The target was a CBS domain-containing protein from Pseudomonadota.

Target sequence: MKCKHYMVSAPTYVLDTAPLSEAVSLMIRKHMQDLMVVNDRLEFIGTINSFMFSKMLLPPNPQLPDDAENESAEDVDNRLIPHLHCKVGDFAAPHPVVEPEAPLSDALRLLSEGYIRLPVVDADRKLVGSLSSLTILRRFRF

Starting binder sequence: GTIKISGLDFEILEQDGDRYKVKSPYLDNYAILDRITDDSFYVRFYNRDDDEKFIAQAQKSGDNYNLHIIYVS

Predicted complex (target, then binder):
């Protein structure tokens, strides 16, 4: 059993040169918690996820002395808005991948460690698919 | 040499004691690792313009380090 036989071959992605606002819009529209990031040659760069945006909304000092009463909605907006023009590629994080020819057990091992979705990246670094536990499970009849 | 982070072999570009400058096989940007313990790093990610973009903690699991994002610049 190989990853290519279970993968979604048209994965959702965003370009590294796209603004973060495009990534947010796509995640909301597609009901996705993460996106795969590629360059204009469709080579895999990394991933961006909703936790990245949650961290942007937090105050810059991680040792916060005060509670939410000292923070307005405008303060939260002012932390997010400047990031929306930044390039997605600057916020892409490293993520493990699997190759299409790799045994499915490689993907299952990573998914069992808590990864929700795995990029499938070929030997030329092209993003050729994605795998999740649900993608694999849908091949079974219940 | 390399350091395995998120299942990827990051190339060590420079080392000065407990500080490492490393590069992902996929990204053009670089990271600076500062060792906290035998099993952990504080990791700062930079873009091509040397802007710090986000910070993570890397925690060792076997021969790999898993990243946990702490702060976004």
């Amino acid at each position: 059993m190989k990853c290519k036989h279970y993968m979604v071959s048209a994965p959702t992605y965003v370009l590294d040169t796209a603004p973060l606002s495009e990534a947010v819009s796509l995640m909301i529209r597609k009901h996705m918690q993460d996106l795969m990031v590629v360059n204009d040659r469709l080579e895999f760069i990394g991933t961006i996820n909703s936790f990245m945006f949650s961290k942007m909304l937090l105050p810059p000092n991680p040792q916060l002395p005060d509670d939410a009463e000292n923070e307005s909605a405008e303060d939260v907006d002012n932390r997010l808005i400047p990031h929306l023009h930044c390039k997605v590629g600057d916020f892409a994080a490293p993520h493990p991948v699997v190759e299409p020819e790799a045994p499915l057990s490689d993907a299952l091992r990573l998914l069992s460690e808590g990864y929700i979705r795995l990029p499938v990246v070929d030997a030329d670094r092209k993003l050729v698919g994605s795998l999740s536990s649900l993608t694999i499970l849908r091949r079974f009849r219940f | 040499g390399t350091i395995k982070i998120s299942g990827l072999d990051f190339e060590i570009l420079e080392q000065d004691g407990d500080r490492y400058k490393v590069k992902s096989p996929y990204l053009d940007n670089y990271a600076i690792l500062d060792r906290i313990t035998d099993d952990s790093f504080y990791v700062r990610f930079y873009n091509r313009d040397d802007d710090e973009k986000f910070i993570a903690q890397a925690q060792k699991s076997g021969d790999n380090y898993n990243l946990h994002i702490i702060y976004v610049s």

All structures and binding effects described here were inferred by computation, and none was observed experimentally.

The first design made two edits to the starting binder, F to L at position 45 and K to F at position 53. Binder F45 had packed on target P94, while K53 had lain against target D90 and F91, forming a salt bridge with D90. The prediction: a much worse binder. No reliable pose emerged, and the starting binder remained the reference. Losing the charge pair or shrinking the contact with the proline could each have been responsible.

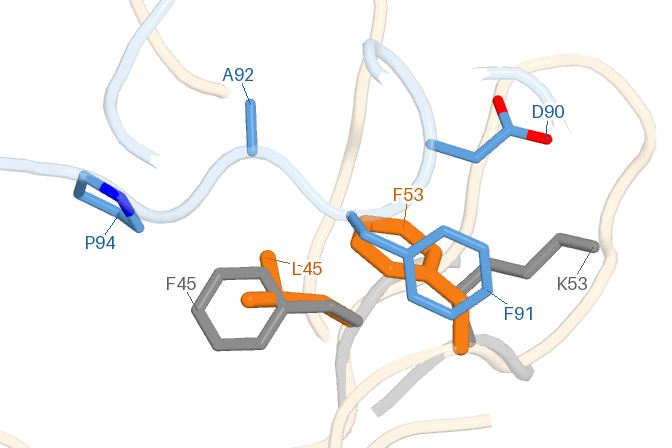
K to F at position 53 and F to L at position 45, overlaid on the earlier pose near target D90, F91 and P94, with old side chains gray, new ones orange and target residues blue. Each close-up shows one of several predicted models, with close polar atoms joined by dashes; the discussion ignores those that don't recur across predictions.

Next, K to E at position 53 and F to N at position 54 were examined. Beside the lysine and its salt bridge, binder F54 had nestled among target M52, F91, A92 and A93. Predicted binding was greatly diminished, and the reference stood. The complex could not be modelled with confidence. Glutamate would probably repel target D90, and asparagine would cover the hydrophobic patch poorly.

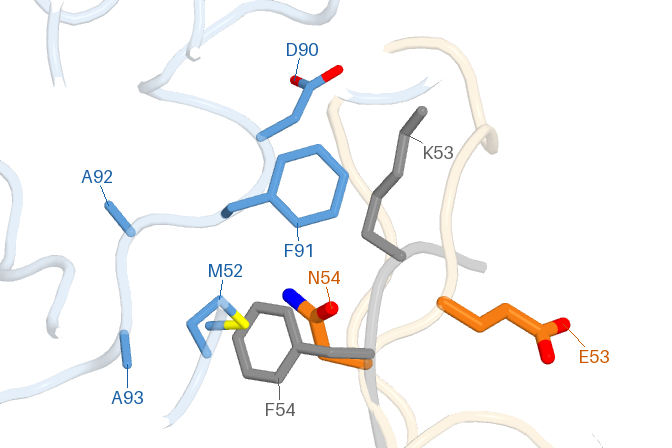
F to N at position 54 and K to E at position 53, overlaid on the earlier pose beside target M52, D90 and F91.

Binder loop residue L27 had rested on target I45, and strand residue L67 on target P94. For this binder, L to N at position 27 with L to I at position 67 was predicted to help binding, and the design became the reference. Both contacts survived, and N27 added a hydrogen bond to the I45 backbone. Elsewhere, binder N29 bonded to the backbone of target G89, and binder N66 to target Y115. These polar contacts plausibly explained the gain, though neither edit could be credited alone.

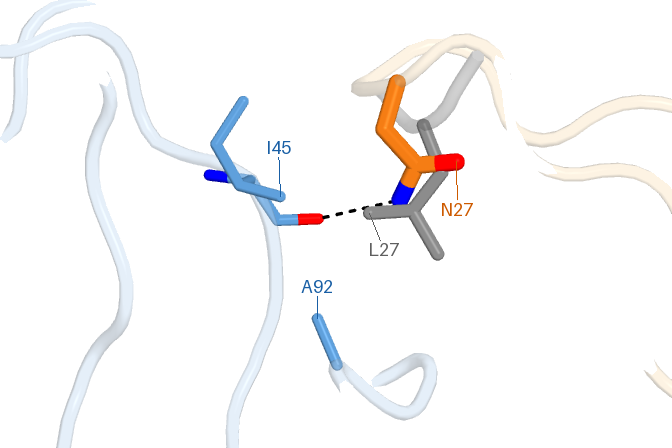
L to N at position 27, beside target I45 and A92.

The next design combined K to R at position 53, the partner of target D90 and F91, with I to M at position 69, which had only grazed target M52 and K55. The computed result: a far worse binder, so the reference was kept. R53 preserved the salt bridge and M69 packed on both target neighbors. However, binder N27 lost its hold on target I45, and binder L8 left target P94 as I5 moved onto it. The binder seemed to have shifted, and keeping the positive charge had not been enough.

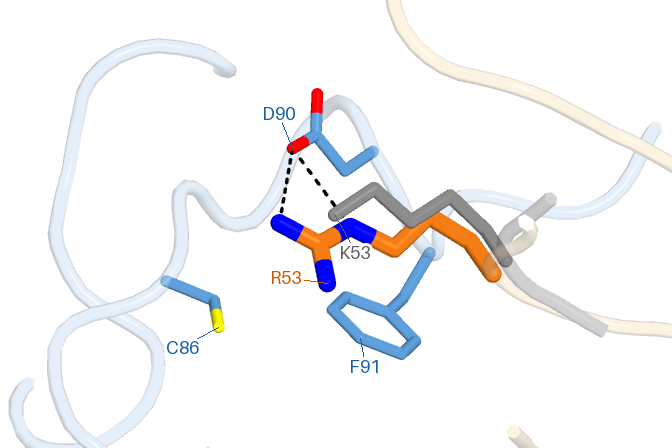
K to R at position 53, with target C86, D90 and F91.

Here N to M at position 27 and K to Y at position 53 were examined. The asparagine had bonded to the backbone of target I45, and the lysine had paired with target D90. Modelled binding fell sharply, leaving the reference in place. No dependable pose was found, perhaps because methionine could not make that hydrogen bond and tyrosine could not make the salt bridge.

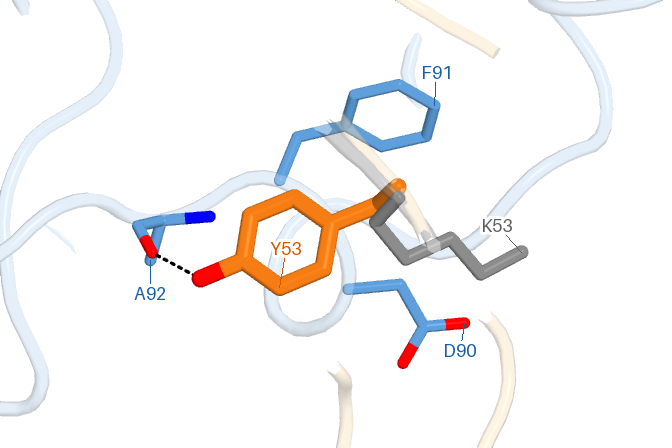
K to Y at position 53, near target D90, F91 and A92.

Two binder loop residues followed: S6, which had touched target P94, and N29, which had bonded to the backbone of target G89. S to Y at position 6 with N to L at position 29 was predicted to hinder binding severely, and neither was kept. Y6 spread over target P94, H95, P96 and Y115, and L29 packed on target D90. Yet the G89 bond was gone, as were binder N66's bond to Y115 and binder L8's contact with P94. The extra packing apparently did not repay these losses.

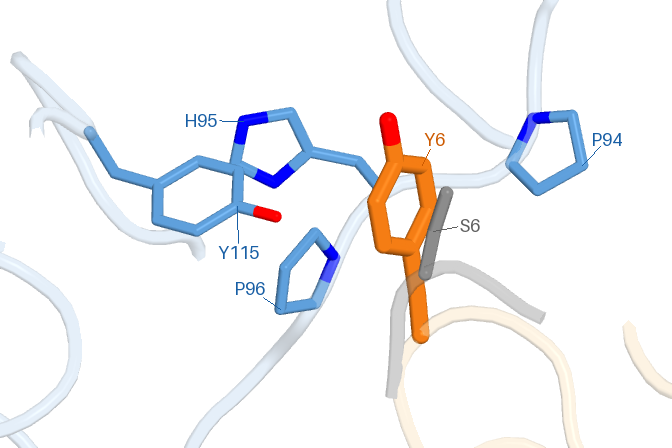
S to Y at position 6, beside target P94, H95, P96 and Y115.

S to E at position 6, next to target P94, was then paired with Y to R at position 26. Binder Y26 had packed on target F44, I45 and R125, with a backbone hydrogen bond to R125. The prediction: a worse binder, and no change of reference. E6 reached target H95 and P96 and bonded to Y115. R26 kept F44 and I45 but lost R125, and binder N27 lost its bond to I45. Repulsion between the two arginines may have contributed.

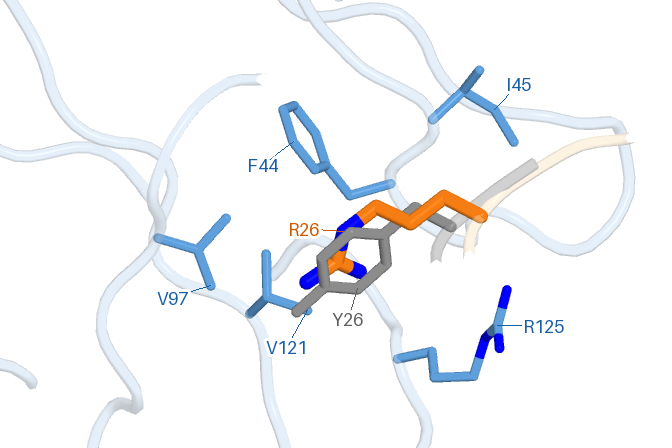
Y to R at position 26, among target F44, I45 and R125.

The following design examined L to Y at position 8, which had packed on target P94 and H95, and Y to N at position 26, which had covered target F44, I45 and R125. Computed binding was strongly diminished, and the reference stayed. Y8 lay against target F44 and V97 instead. N26 touched I45 and bonded to R125 and the F44 backbone, but binder N27 again lost its hydrogen bond. A small amide was probably a poor substitute for the ring, although the relocation of residue 8 could have mattered as much.

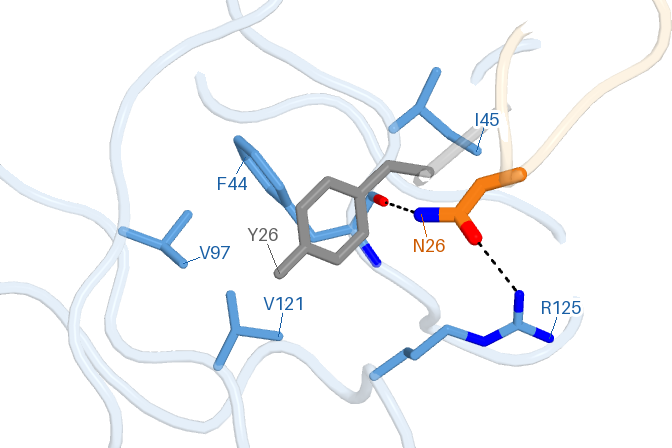
Y to N at position 26, with target F44, I45 and R125.

Binder P25 had only brushed target R125, and binder I69 had scarcely reached target M52 and K55. For this binder, P to G at position 25 with I to T at position 69 was expected to hinder binding badly, so both were dropped. The pose became uncertain. Such faint contacts did not explain the result, though glycine may have loosened a loop that proline had stiffened.

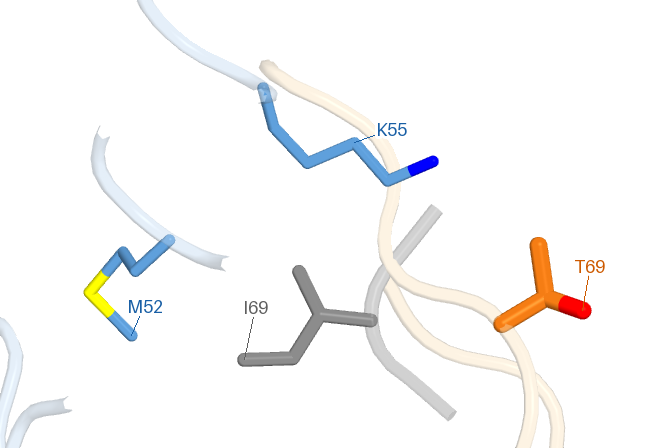
I to T at position 69, overlaid on the earlier pose near target M52 and K55.

Next came N to R at position 27, the hydrogen-bond partner of target I45, and Y to F at position 71, which had made marginal contact with target P60. The modelled outcome: a much worse binder, and the reference held. No convincing pose was obtained. Arginine may have been too long for the site, but the lost tyrosine hydroxyl could not be excluded as a cause.

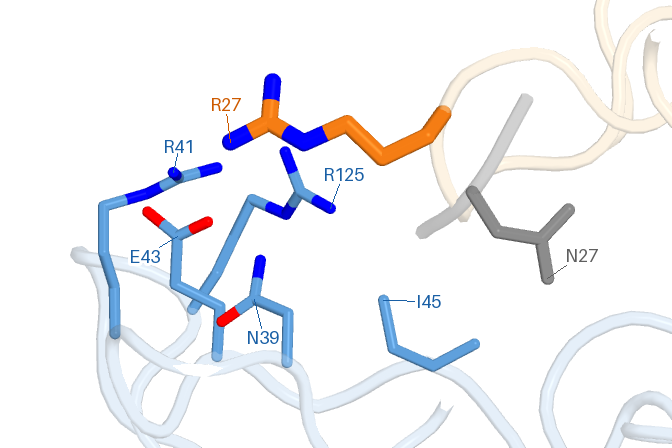
N to R at position 27, overlaid on the earlier pose near target N39, E43, I45 and R125.

Here F to L at position 10 and N to H at position 27 were examined. Binder F10 had packed on target P94, and N27 had packed on and bonded to target I45. Predicted binding was enhanced, and this design became the reference. L10 made no lasting contact, whereas H27 hydrogen-bonded to target D16 and packed on D16, I45 and G89. Binder I5 replaced L8 on target P94, L8 moved to target R125, and binder Y26 traded target F44 and I45 for a backbone bond to target N39. Histidine's compact polar ring seemed to suit the site, though the leucine may have aided the rearrangement.

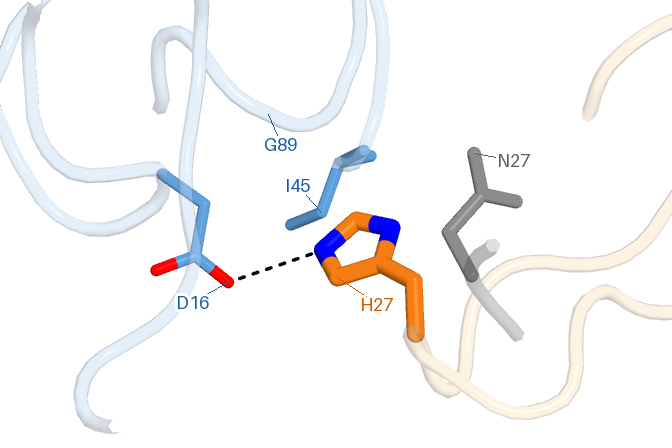
N to H at position 27, among target D16, I45 and G89.

With binder H27 now set against target D16, I45 and G89, and binder S73 just skimming target H83, the next edits were H to L at position 27 and S to N at position 73. Together they were predicted to hinder binding greatly, and the reference was unchanged. The binder had no trustworthy pose. Leucine had been accommodated in the starting binder, but it could not supply the D16 bond on which the newer arrangement may have depended.

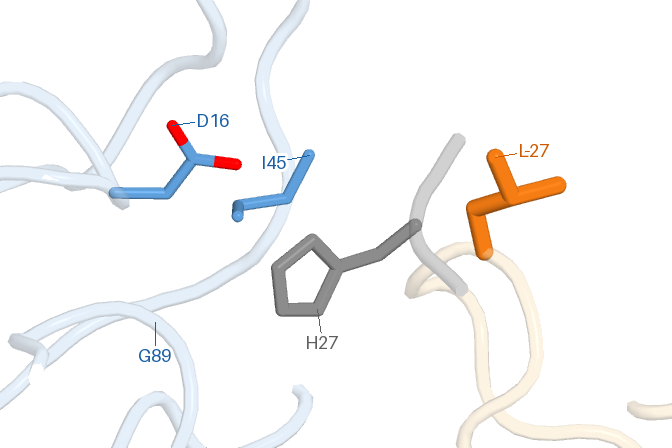
H to L at position 27, near target D16, I45 and G89.

S to N at position 73, at the fringe of target H83, was tried again with I to Y at position 69, which by then packed on target M52 and K55. The prediction: a better binder, which became the reference. Neither new side chain touched the target consistently. Instead, binder I70 settled on target M52 and binder F54 gained target D90, while binder V72 left target K55. The benefit was probably indirect, through a repositioned tail. It also pointed to the leucine as the likelier problem in the previous design.

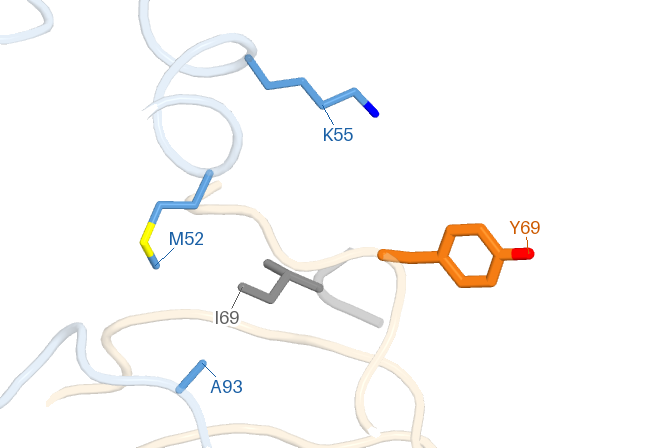
I to Y at position 69, with target M52, K55 and A93.

Then H to R at position 27 and F to W at position 54 were examined. The histidine had bonded to target D16, and the phenylalanine had contacted target M52 and D90 through A93. Computed binding was heavily diminished, and both edits were discarded. No pose could be assigned with confidence. Either larger side chain might have crowded its site, even though arginine could in principle pair with D16.

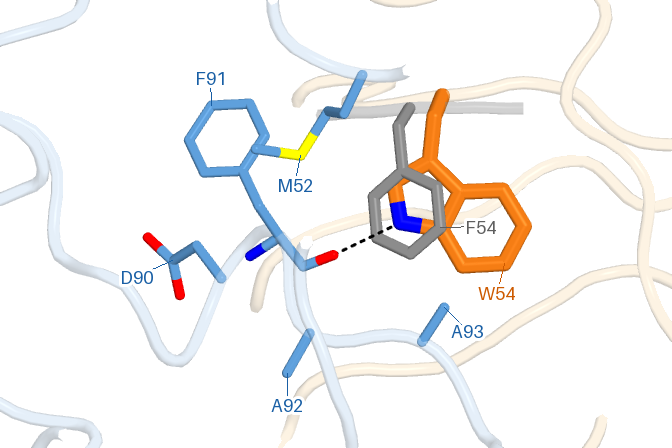
F to W at position 54, among target M52, D90, F91, A92 and A93.

In the binder's tail, I70 had packed on target M52 and Y71 on target K55. I to D at position 70 with Y to R at position 71 was expected to hinder binding markedly, so the reference was retained. The model gave no settled pose. The likely reasons were a carboxylate placed against methionine and a positive charge placed beside lysine.

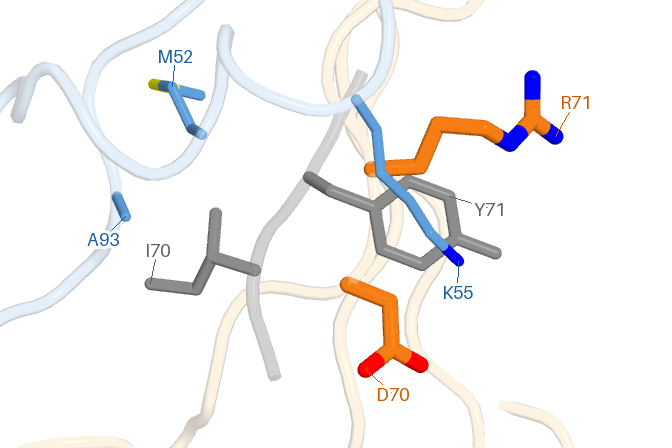
I to D at position 70 and Y to R at position 71, overlaid on the earlier pose near target M52 and K55.

Another design made the edits I to V at position 5 and Y to F at position 26. Binder I5 had packed on target P94, and Y26 on target E43 and R125, with its backbone bonded to target N39. The computed result: a far worse binder, and the reference stayed. The pose was unresolved. Valine may have fallen short of the proline, or the tyrosine hydroxyl may have suited its charged neighbors, but the contacts did not settle this.

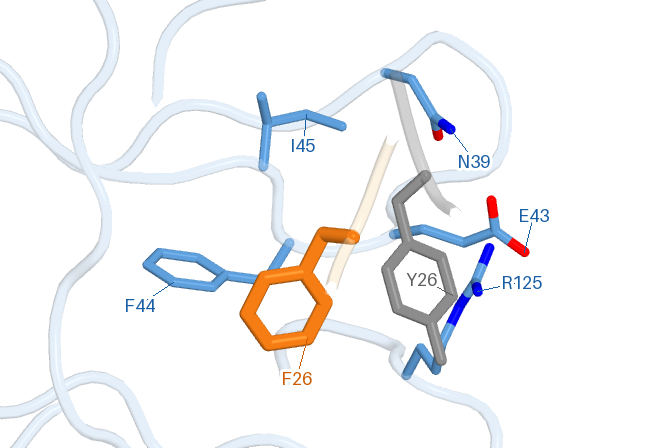
Y to F at position 26, near target N39, E43 and R125.

Here S to Q at position 6 and N to Y at position 66 were examined. Binder S6 had lain along target P94, H95 and P96, while N66 had hardly touched target Y115. Predicted binding was much diminished, and neither edit was kept. Q6 bonded to Y115 and the P94 backbone, and Y66 packed on Y115 and bonded to target E113. However, binder I5 left P94, L8 left target R125, and H27 lost its bond to target D16. The larger side chains appeared to gain local contacts by displacing established ones.

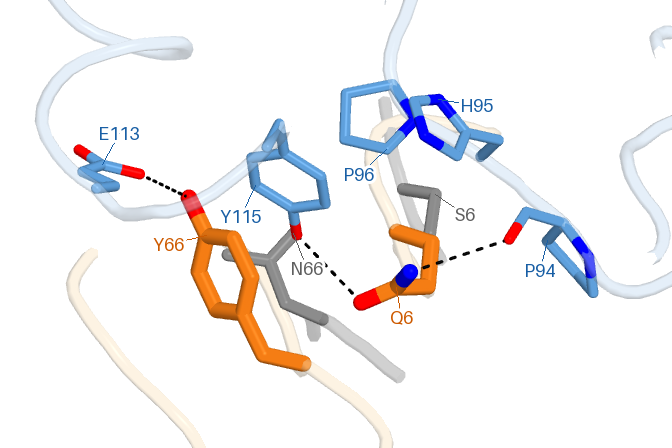
S to Q at position 6 and N to Y at position 66, with target P94, H95, P96, E113 and Y115.

The best design overall carried F to L at position 10, L to H at position 27, L to I at position 67, I to Y at position 69 and S to N at position 73. It was predicted to bind far better than the starting binder, with a confidently modelled interface.

Final binder sequence: GTIKISGLDLEILEQDGDRYKVKSPYHDNYAILDRITDDSFYVRFYNRDDDEKFIAQAQKSGDNYNIHYIYVN

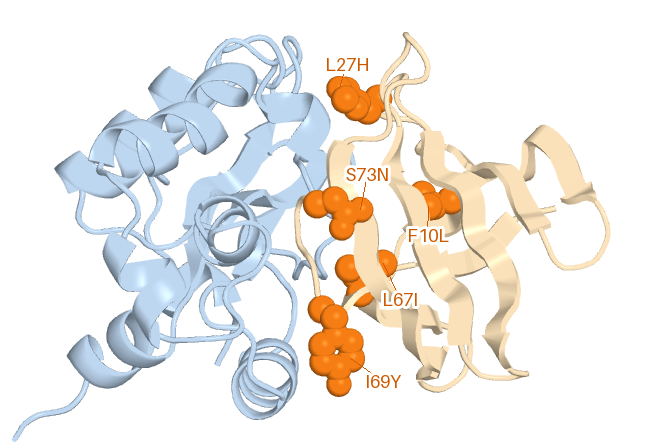
The whole final complex, with the target pale blue, the binder pale orange and side chains differing from the start shown as orange spheres.

Because edits came in pairs, the preferences at single positions remained inferences. The predictions favored hydrophobic cover for target P94 from binder I5, F45 and I67, with a small serine at position 6. They favored phenylalanine at binder position 54 against target M52, F91, A92 and A93. Target D90 was best served by lysine at binder position 53, with hydrogen bonds from binder N29 and N47. Binder position 27 suited a compact hydrogen-bonding residue, best of all histidine reaching target D16, beside a tyrosine at position 26 that met target E43 and R125. In the tail, nonpolar I70 and V72 covered target M52, and Y71 lay on target K55.

The predictions argued against replacing binder Y26, K53 or F54, even with similar residues, and against enlarging position 6. They also disfavored long side chains at position 27 and charges at positions 70 and 71. New contacts were generally a poor bargain when they cost the hydrogen bond at position 27.